Q: The target is a histidine triad (HIT) family protein from Corynebacterium: MSTVFTKIINGEIPGRFVYRDETVAAFLTIEPIAYGHTLVVPVAEVDKWTDLDTEVWLHANEVAQEIGKAVINAFGSERAGYLIAGFEVPHAHIHVFPANDMSGYSLQNIMRADDTDPAEMDAAAAKLRAELGTGEDGRR

The starting design is a 70-residue minibinder: SAREARLEHRDYELAIGYLKQALGSAQGKDPERAAAVLAKLEEYQREFVAFLPEYDREMALDEERQRRRQ

This is the structural model for those sequences.
Amino acid sequence: MSTVFTKIINGEIPGRFVYRDETVAAFLTIEPIAYGHTLVVPVAEVDKWTDLDTEVWLHANEVAQEIGKAVINAFGSERAGYLIAGFEVPHAHIHVFPANDMSGYSLQNIMRADDTDPAEMDAAAAKLRAELGTGEDGRR
Amino acid sequence: SAREARLEHRDYELAIGYLKQALGSAQGKDPERAAAVLAKLEEYQREFVAFLPEYDREMALDEERQRRRQ
Repeated sequence: MSTVFTKIINGEIPGRFVYRDETVAAFLTIEPIAYGHTLVVPVAEVDKWTDLDTEVWLHANEVAQEIGKAVINAFGSERAGYLIAGFEVPHAHIHVFPANDMSGYSLQNIMRADDTDPAEMDAAAAKLRAELGTGEDGRR
Repeated sequence: SAREARLEHRDYELAIGYLKQALGSAQGKDPERAAAVLAKLEEYQREFVAFLPEYDREMALDEERQRRRQ
């Protein structure tokens, strides 16, 4: 049975893509710590990042770095947060998000999906796409 | 197992969440299809929870309650 991230990547479930190529997709999480919180997800459905093919892992991190730069530029944050957890979806993914201090890593600050503002989510995706030079499907 | 049940329940929650947010987006595509898929997933989630063993059901619902409180 495929994960929800595979279903999003395959277009079965919708997502707000900001980057996409044949190996990696990046789209907004529906439960952001801050608007602009992006998931960088390998197309390969591998549970633990430690089990990824090395080239896939390296490319995912190249993309995560570009997303981090885009996040800082789009949101004016002091830093981009970088986090791998992986306990809820068995599909490797990197969290990249705007952060101004250690409270930017507080999981207690995660917005519930129902509490997100759709206009803020659309604006965040548009800002990141502009920084990355990508379309609404995340492709260049 | 209880872990597998929690992961599958969370998968339903996330899929439903992405569909709901797409339906709320001004840039969402094919809202009729998205609404139909959402209705089906909500039905499947309800049926999934209803057929879980009592222990696995309580663990999945307790995690959802904790997330909703935050």

Where do they meet?

A: The binder's first helix lies across a hydrophobic patch of target residues Val4, Ile8, Ile13, Pro14, Phe27 and Ile30, bordered by charged ones including Arg16, Glu31, Glu88 and Asp122. All structures and outcomes here are computed predictions, with nothing measured in a lab.

Q: Say we put Y18T and L19D into the binder. Gain, loss, or no real change in binding?

A: A large predicted loss. Binder Tyr18 rests against target Ile8, Ile13, Phe27 and Ile30, and binder Leu19 against target Ile13 and Pro14. The variant cannot be placed reliably, probably because it shrinks one hydrophobic side chain and replaces the other with a charge. The starting design remains the parent, the best so far, on which each step builds.

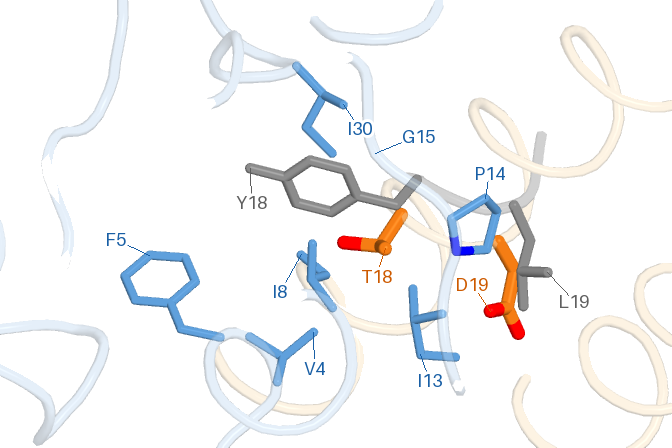
Y18T and L19D overlaid on the parent's pose, with old side chains gray, new ones orange, and target residues, including Ile8, Ile13, Pro14 and Ile30, blue. Here and below, any dashes link polar atoms that lie close in one sampled model; the text follows the consensus of the predictions, so the two can differ.

Q: Is D11I with Y18E better, worse, or the same as the parent?

A: Far worse in the prediction, with no dependable pose. In the parent, Asp11 hydrogen-bonds to the backbone of target Val4 and forms a salt bridge with target Lys7. Isoleucine's side chain can do neither, and glutamate brings charge to the hydrophobic patch, so either mutation could contribute.

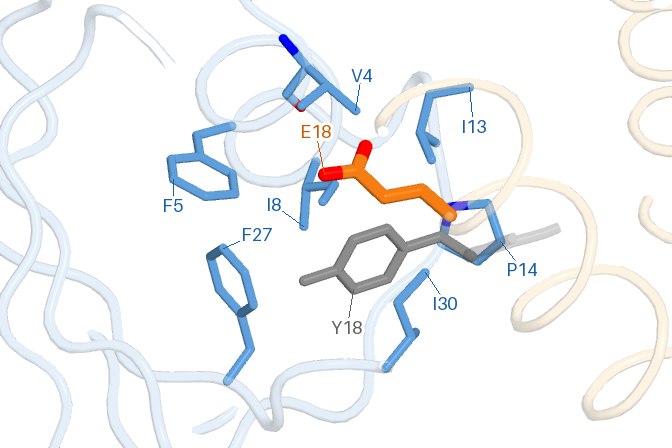
Y18E overlaid on the parent's pose, near target Ile8, Ile13, Phe27 and Ile30.

Q: Does Y18K alone weaken the interaction?

A: Yes, it is predicted to weaken it greatly, leaving no convincing placement. This step isolates binder position 18: lysine's flexible, charged chain apparently cannot replace a ring among the target's nonpolar side chains.

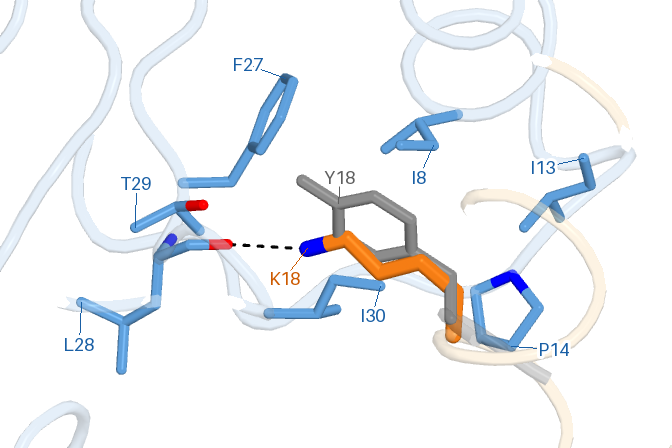
Y18K among target Ile8, Ile13, Phe27 and Ile30.

Q: Does the variant with L19I and A26K bind more tightly than the parent?

A: No, about as tightly in the model, so neither is kept. Binder Ile19 reaches target Ile13 and Pro14 as leucine does. Binder residue 26 hydrogen-bonds to target Asp122 through its own backbone, which lysine also supplies.

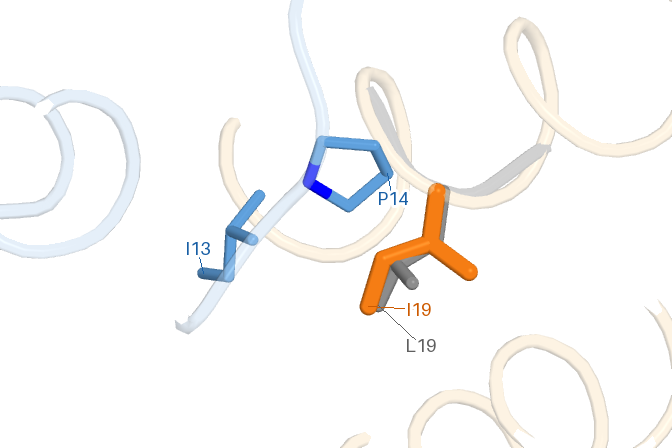
L19I beside target Ile13 and Pro14.

Q: Suppose we introduce Y18D and Q27Y. Gain, loss, or no real change?

A: A large predicted loss, with no trustworthy pose. The mutations remove the binder's Tyr18 ring and its Gln27, which hydrogen-bonds to target Arg129. Given Y18K, a charge in the hydrophobic patch is the likelier cause.

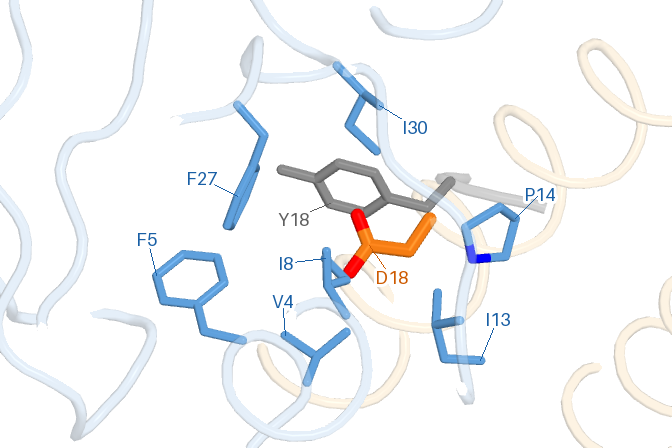
Y18D overlaid on the parent's pose, near target Ile8, Ile13, Phe27 and Ile30.

Q: How does L41P with R67D compare with the parent?

A: It is predicted to be worse. Binder position 67 loses its salt bridge to target Glu88, and position 41 its glancing contact with target Ile13. Other contacts shift both ways. Proline may disturb the second helix, and aspartate may be repelled by Glu88, but this step cannot separate those effects.

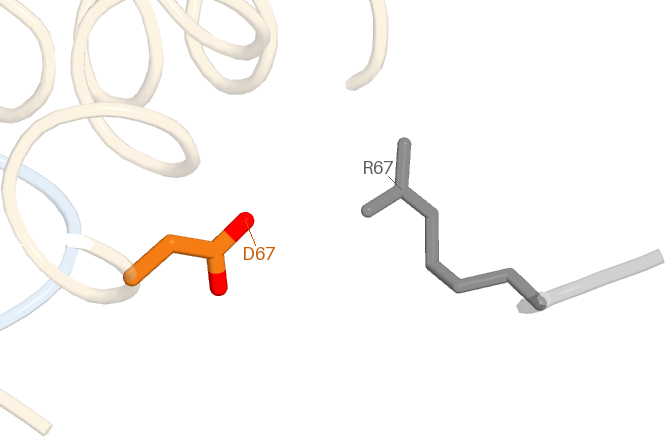
R67D with the old binder overlaid on the new pose and no target residue close enough to draw.

Q: Does R68W weaken the interaction?

A: No, the predicted interaction tightens, and this becomes the parent. Binder Arg68 has a backbone hydrogen bond to target Arg112, whereas Trp68 has no lasting contact. Elsewhere, binder Tyr44 gains target Glu12 and Ile13, and binder Ser25 gains target Arg16, while the binder's Leu19 loses Ile13 and its Gln21 loses Ala113 on the target. Any benefit seems indirect.

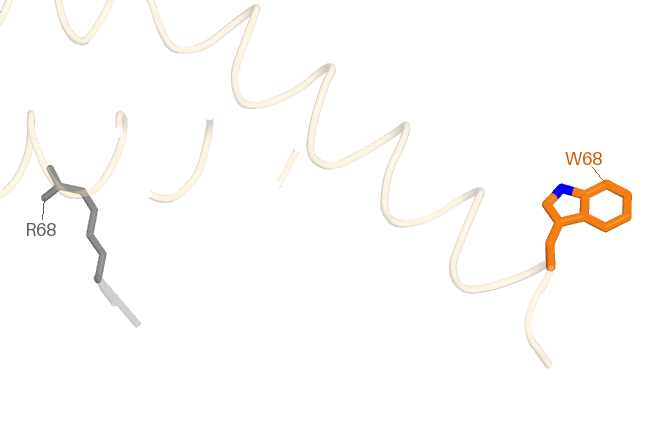
R68W with the old binder overlaid on the new pose and no target residue near enough to show.

Q: Does the V49E variant bind more tightly?

A: No, it is expected to bind about as tightly, and the parent stays. Neither side chain at this second-helix position steadily touches the target.

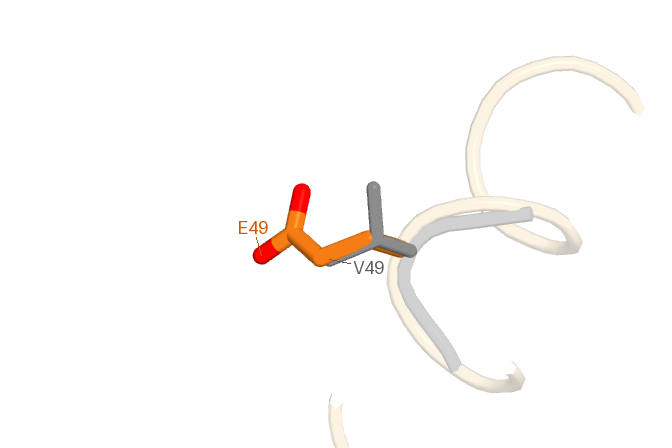
V49E, with no target residue within drawing range.

Q: Say we make D11F and Q21N together. Gain, loss, or no real change?

A: A predicted gain, and both are carried forward. Binder Phe11 trades aspartate's polar bonds for packing against target Met1, Thr3, Val4 and Lys7, whose nonpolar portions may suit a broad ring. Binder Asn21 keeps the hydrogen bond to target Arg16, bonds to the backbone of target Thr116 instead of that of Ile30, and adds contact with target Pro118. Binder Lys20 also gains a salt bridge to target Asp114, and binder Leu14 meets target Glu31. Neither mutation can be credited alone.

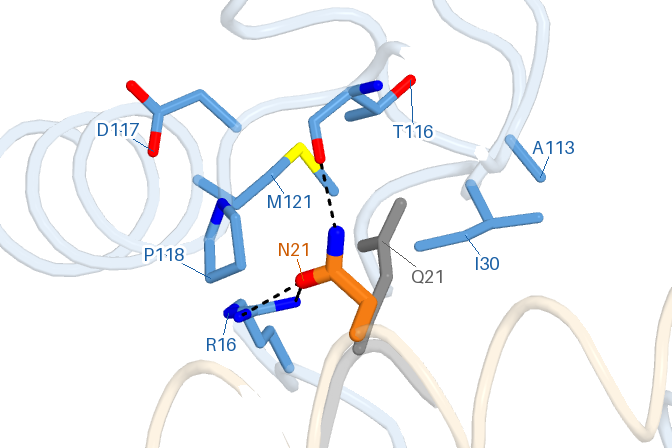
Q21N among target Arg16, Ile30, Thr116 and Pro118.

Q: Is F11E with N21Q better, worse, or the same as this parent?

A: Worse, by prediction. Binder Glu11 hydrogen-bonds to the backbone of target Val4 but no longer covers Met1 or Lys7. Binder Gln21 loses target Pro118, and the salt bridge to target Asp114 goes. This fits the previous step, though again both positions change together.

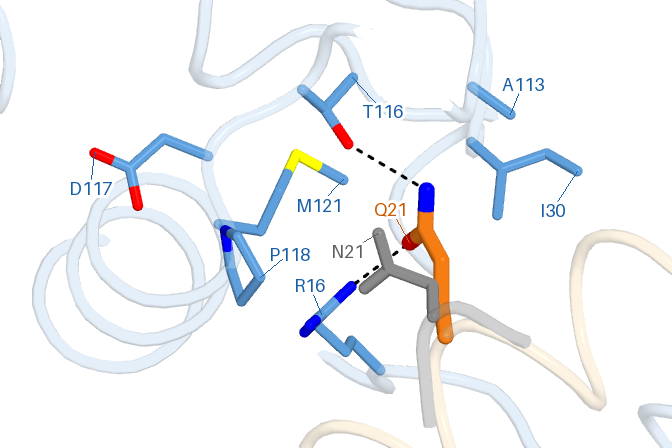
N21Q among target Arg16, Ile30, Thr116 and Pro118.

Q: Does S25L weaken the interaction?

A: Yes, the modelled interaction weakens sharply. Binder Ser25 hydrogen-bonds to target Asp122, while leucine only grazes that residue and target Arg16. Binder Asn21 also loses target Thr116 and Pro118. A bulky nonpolar group seems to fit poorly at this charged edge and may dislodge its neighbour.

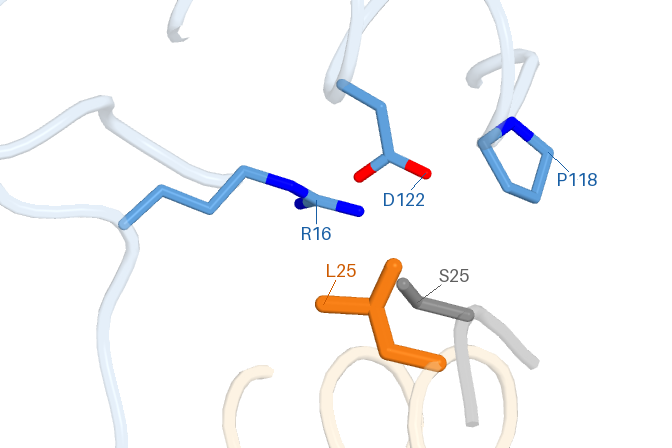
S25L near target Arg16, Pro118 and Asp122.

Q: Does the reversal W68R bind more tightly than the parent?

A: No, predicted binding is about the same, so Trp68 stays. Neither residue holds a steady target contact here. Tryptophan's earlier advantage does not show in this parent, and the contacts do not explain why.

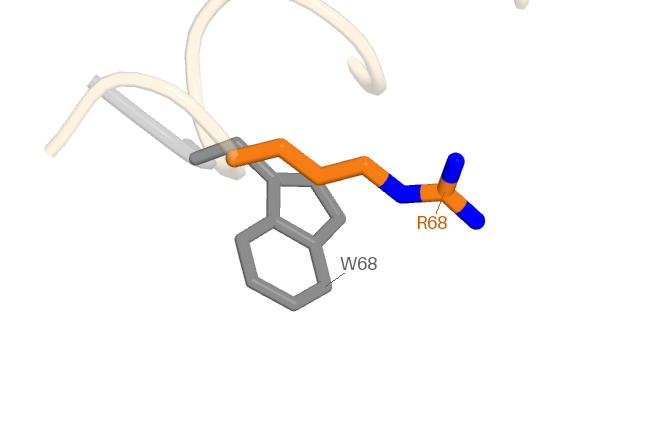
W68R, with no target residue close enough to draw.

Q: Suppose we make K20R. Gain, loss, or no real change?

A: No real change is predicted, and binder Lys20 stays. Both positive side chains form the salt bridge with target Asp114.

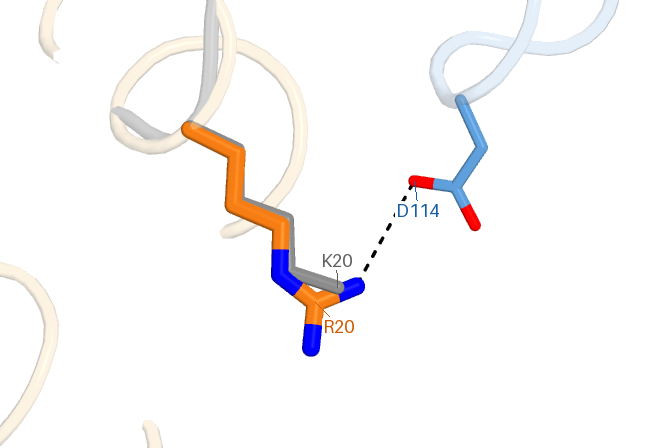
K20R beside target Asp114.

Q: Is R10G with A22G better, worse, or the same?

A: Worse in the model. Binder Arg10 forms salt bridges with target Glu31 and Glu88, and glycine loses both. Binder Gly22 only brushes target Pro14, where alanine sits snugly, and binder Leu7, Leu14 and Lys20 lose contacts too. Two glycines may also loosen the helix.

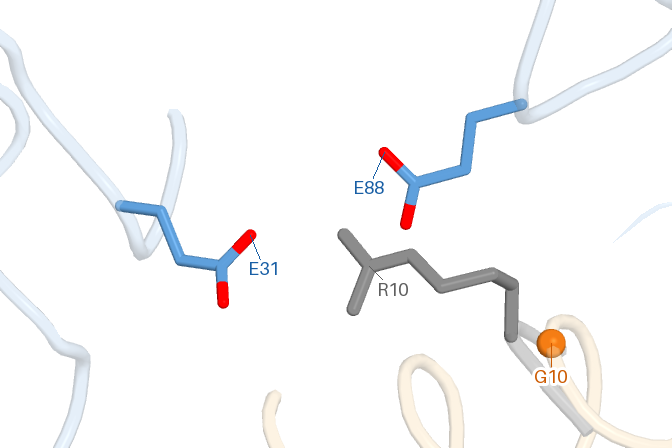
R10G near target Glu31 and Glu88.

Q: Does K40T weaken the interaction?

A: No, the predicted interaction is essentially unaffected, and the parent stands. Lysine and threonine both merely skim target Glu12, so there seems little to lose.

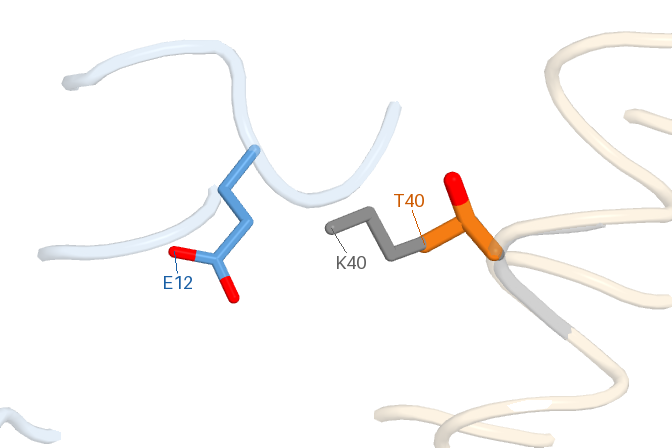
K40T near target Glu12.

Q: Does the L19K variant bind more tightly?

A: No, less tightly, as computed. Binder Lys19 keeps contact with target Pro14 and adds a hydrogen bond to the backbone of target Glu12, but binder Tyr44 loses its bond to Glu12. Since isoleucine is tolerated in an earlier pair, this position probably prefers a nonpolar side chain.

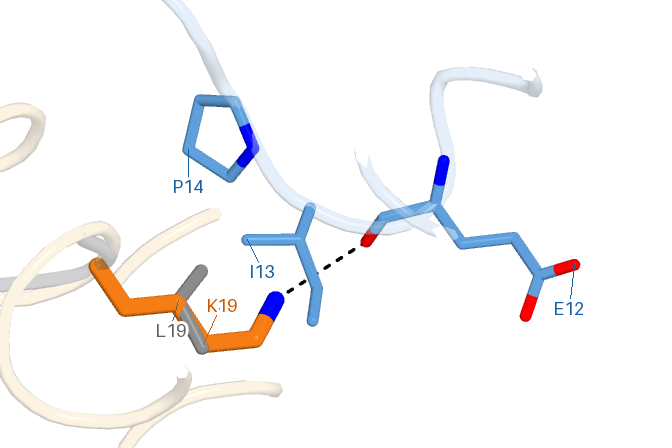
L19K beside target Glu12, Ile13 and Pro14.

Q: Say we combine R10Y and Y18F. Gain, loss, or no real change?

A: A predicted loss. Binder Tyr10 hydrogen-bonds to target Glu31 and lies against Glu88 and Val89, but forms no salt bridges. Binder Phe18 still occupies the hydrophobic patch, yet lacks the hydroxyl with which this parent's Tyr18 bonds to the backbone of target Leu28 and Ile30. Either change could account for the loss.

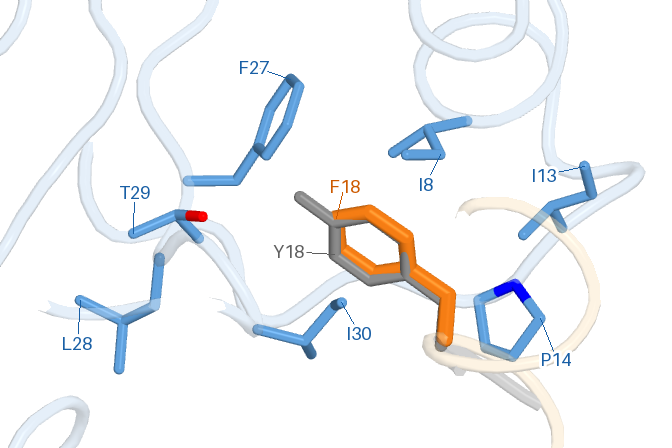
Y18F among target Ile8, Ile13, Phe27, Leu28 and Ile30.

Q: Is E8K better, worse, or the same as the parent?

A: About the same in the prediction, so it is not kept. Binder Glu8 has no steady partner, and Lys8 reaches target Met1, an added contact that appears to matter little.

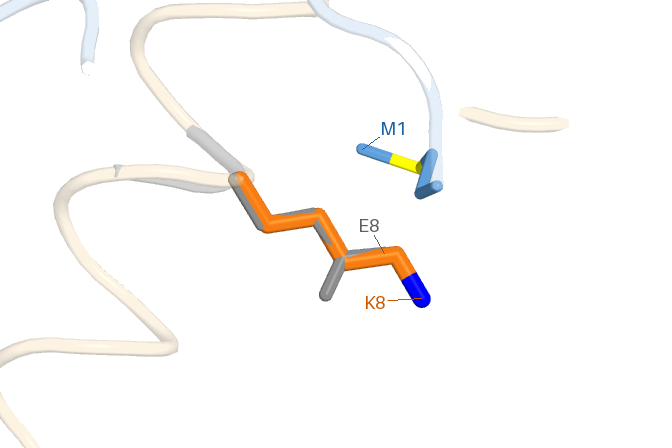
E8K beside target Met1.

Q: Which design comes out best overall?

A: The one carrying D11F, Q21N and R68W. It is predicted to bind far better than the start, with a confidently modelled interface.

Its sequence is: SAREARLEHRFYELAIGYLKNALGSAQGKDPERAAAVLAKLEEYQREFVAFLPEYDREMALDEERQRWRQ

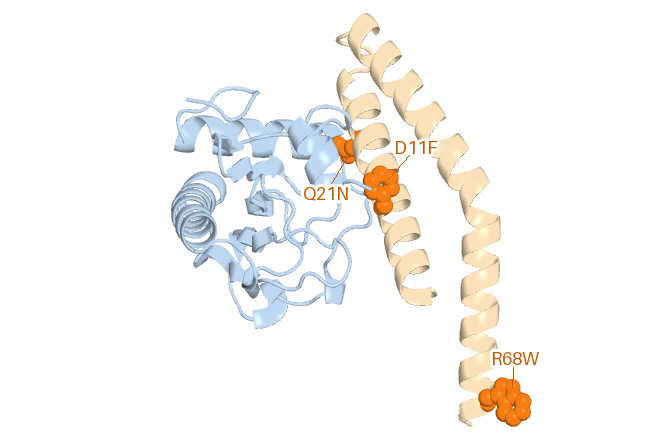
The whole final complex, with the target pale blue, the binder pale orange, and the side chains from D11F, Q21N and R68W as orange spheres.

Q: What does this target want from a binder?

A: The predictions favor an interface carried by the first helix and centred on Tyr18, with its ring in the hydrophobic patch and its hydroxyl reaching the target backbone. Nonpolar binder residues at 14, 19 and 22 cover target Val4 and Pro14. An aromatic Phe11 and a short, polar Asn21 are favored as a pair.

Around that core, they favor matching the target's acids: binder Arg10 for Glu31 and Glu88, lysine or arginine at 20 for Asp114, and a small hydrogen-bonding Ser25 for Asp122. Binder positions 8, 40 and 49 tolerate the mutations tried, and Trp68 appears dispensable in the final design.

The clearest things to avoid are charge at binder positions 18 or 19 and nonpolar bulk at 25. Glycine or proline in the helices also looks unfavorable, though that evidence comes only from paired mutations.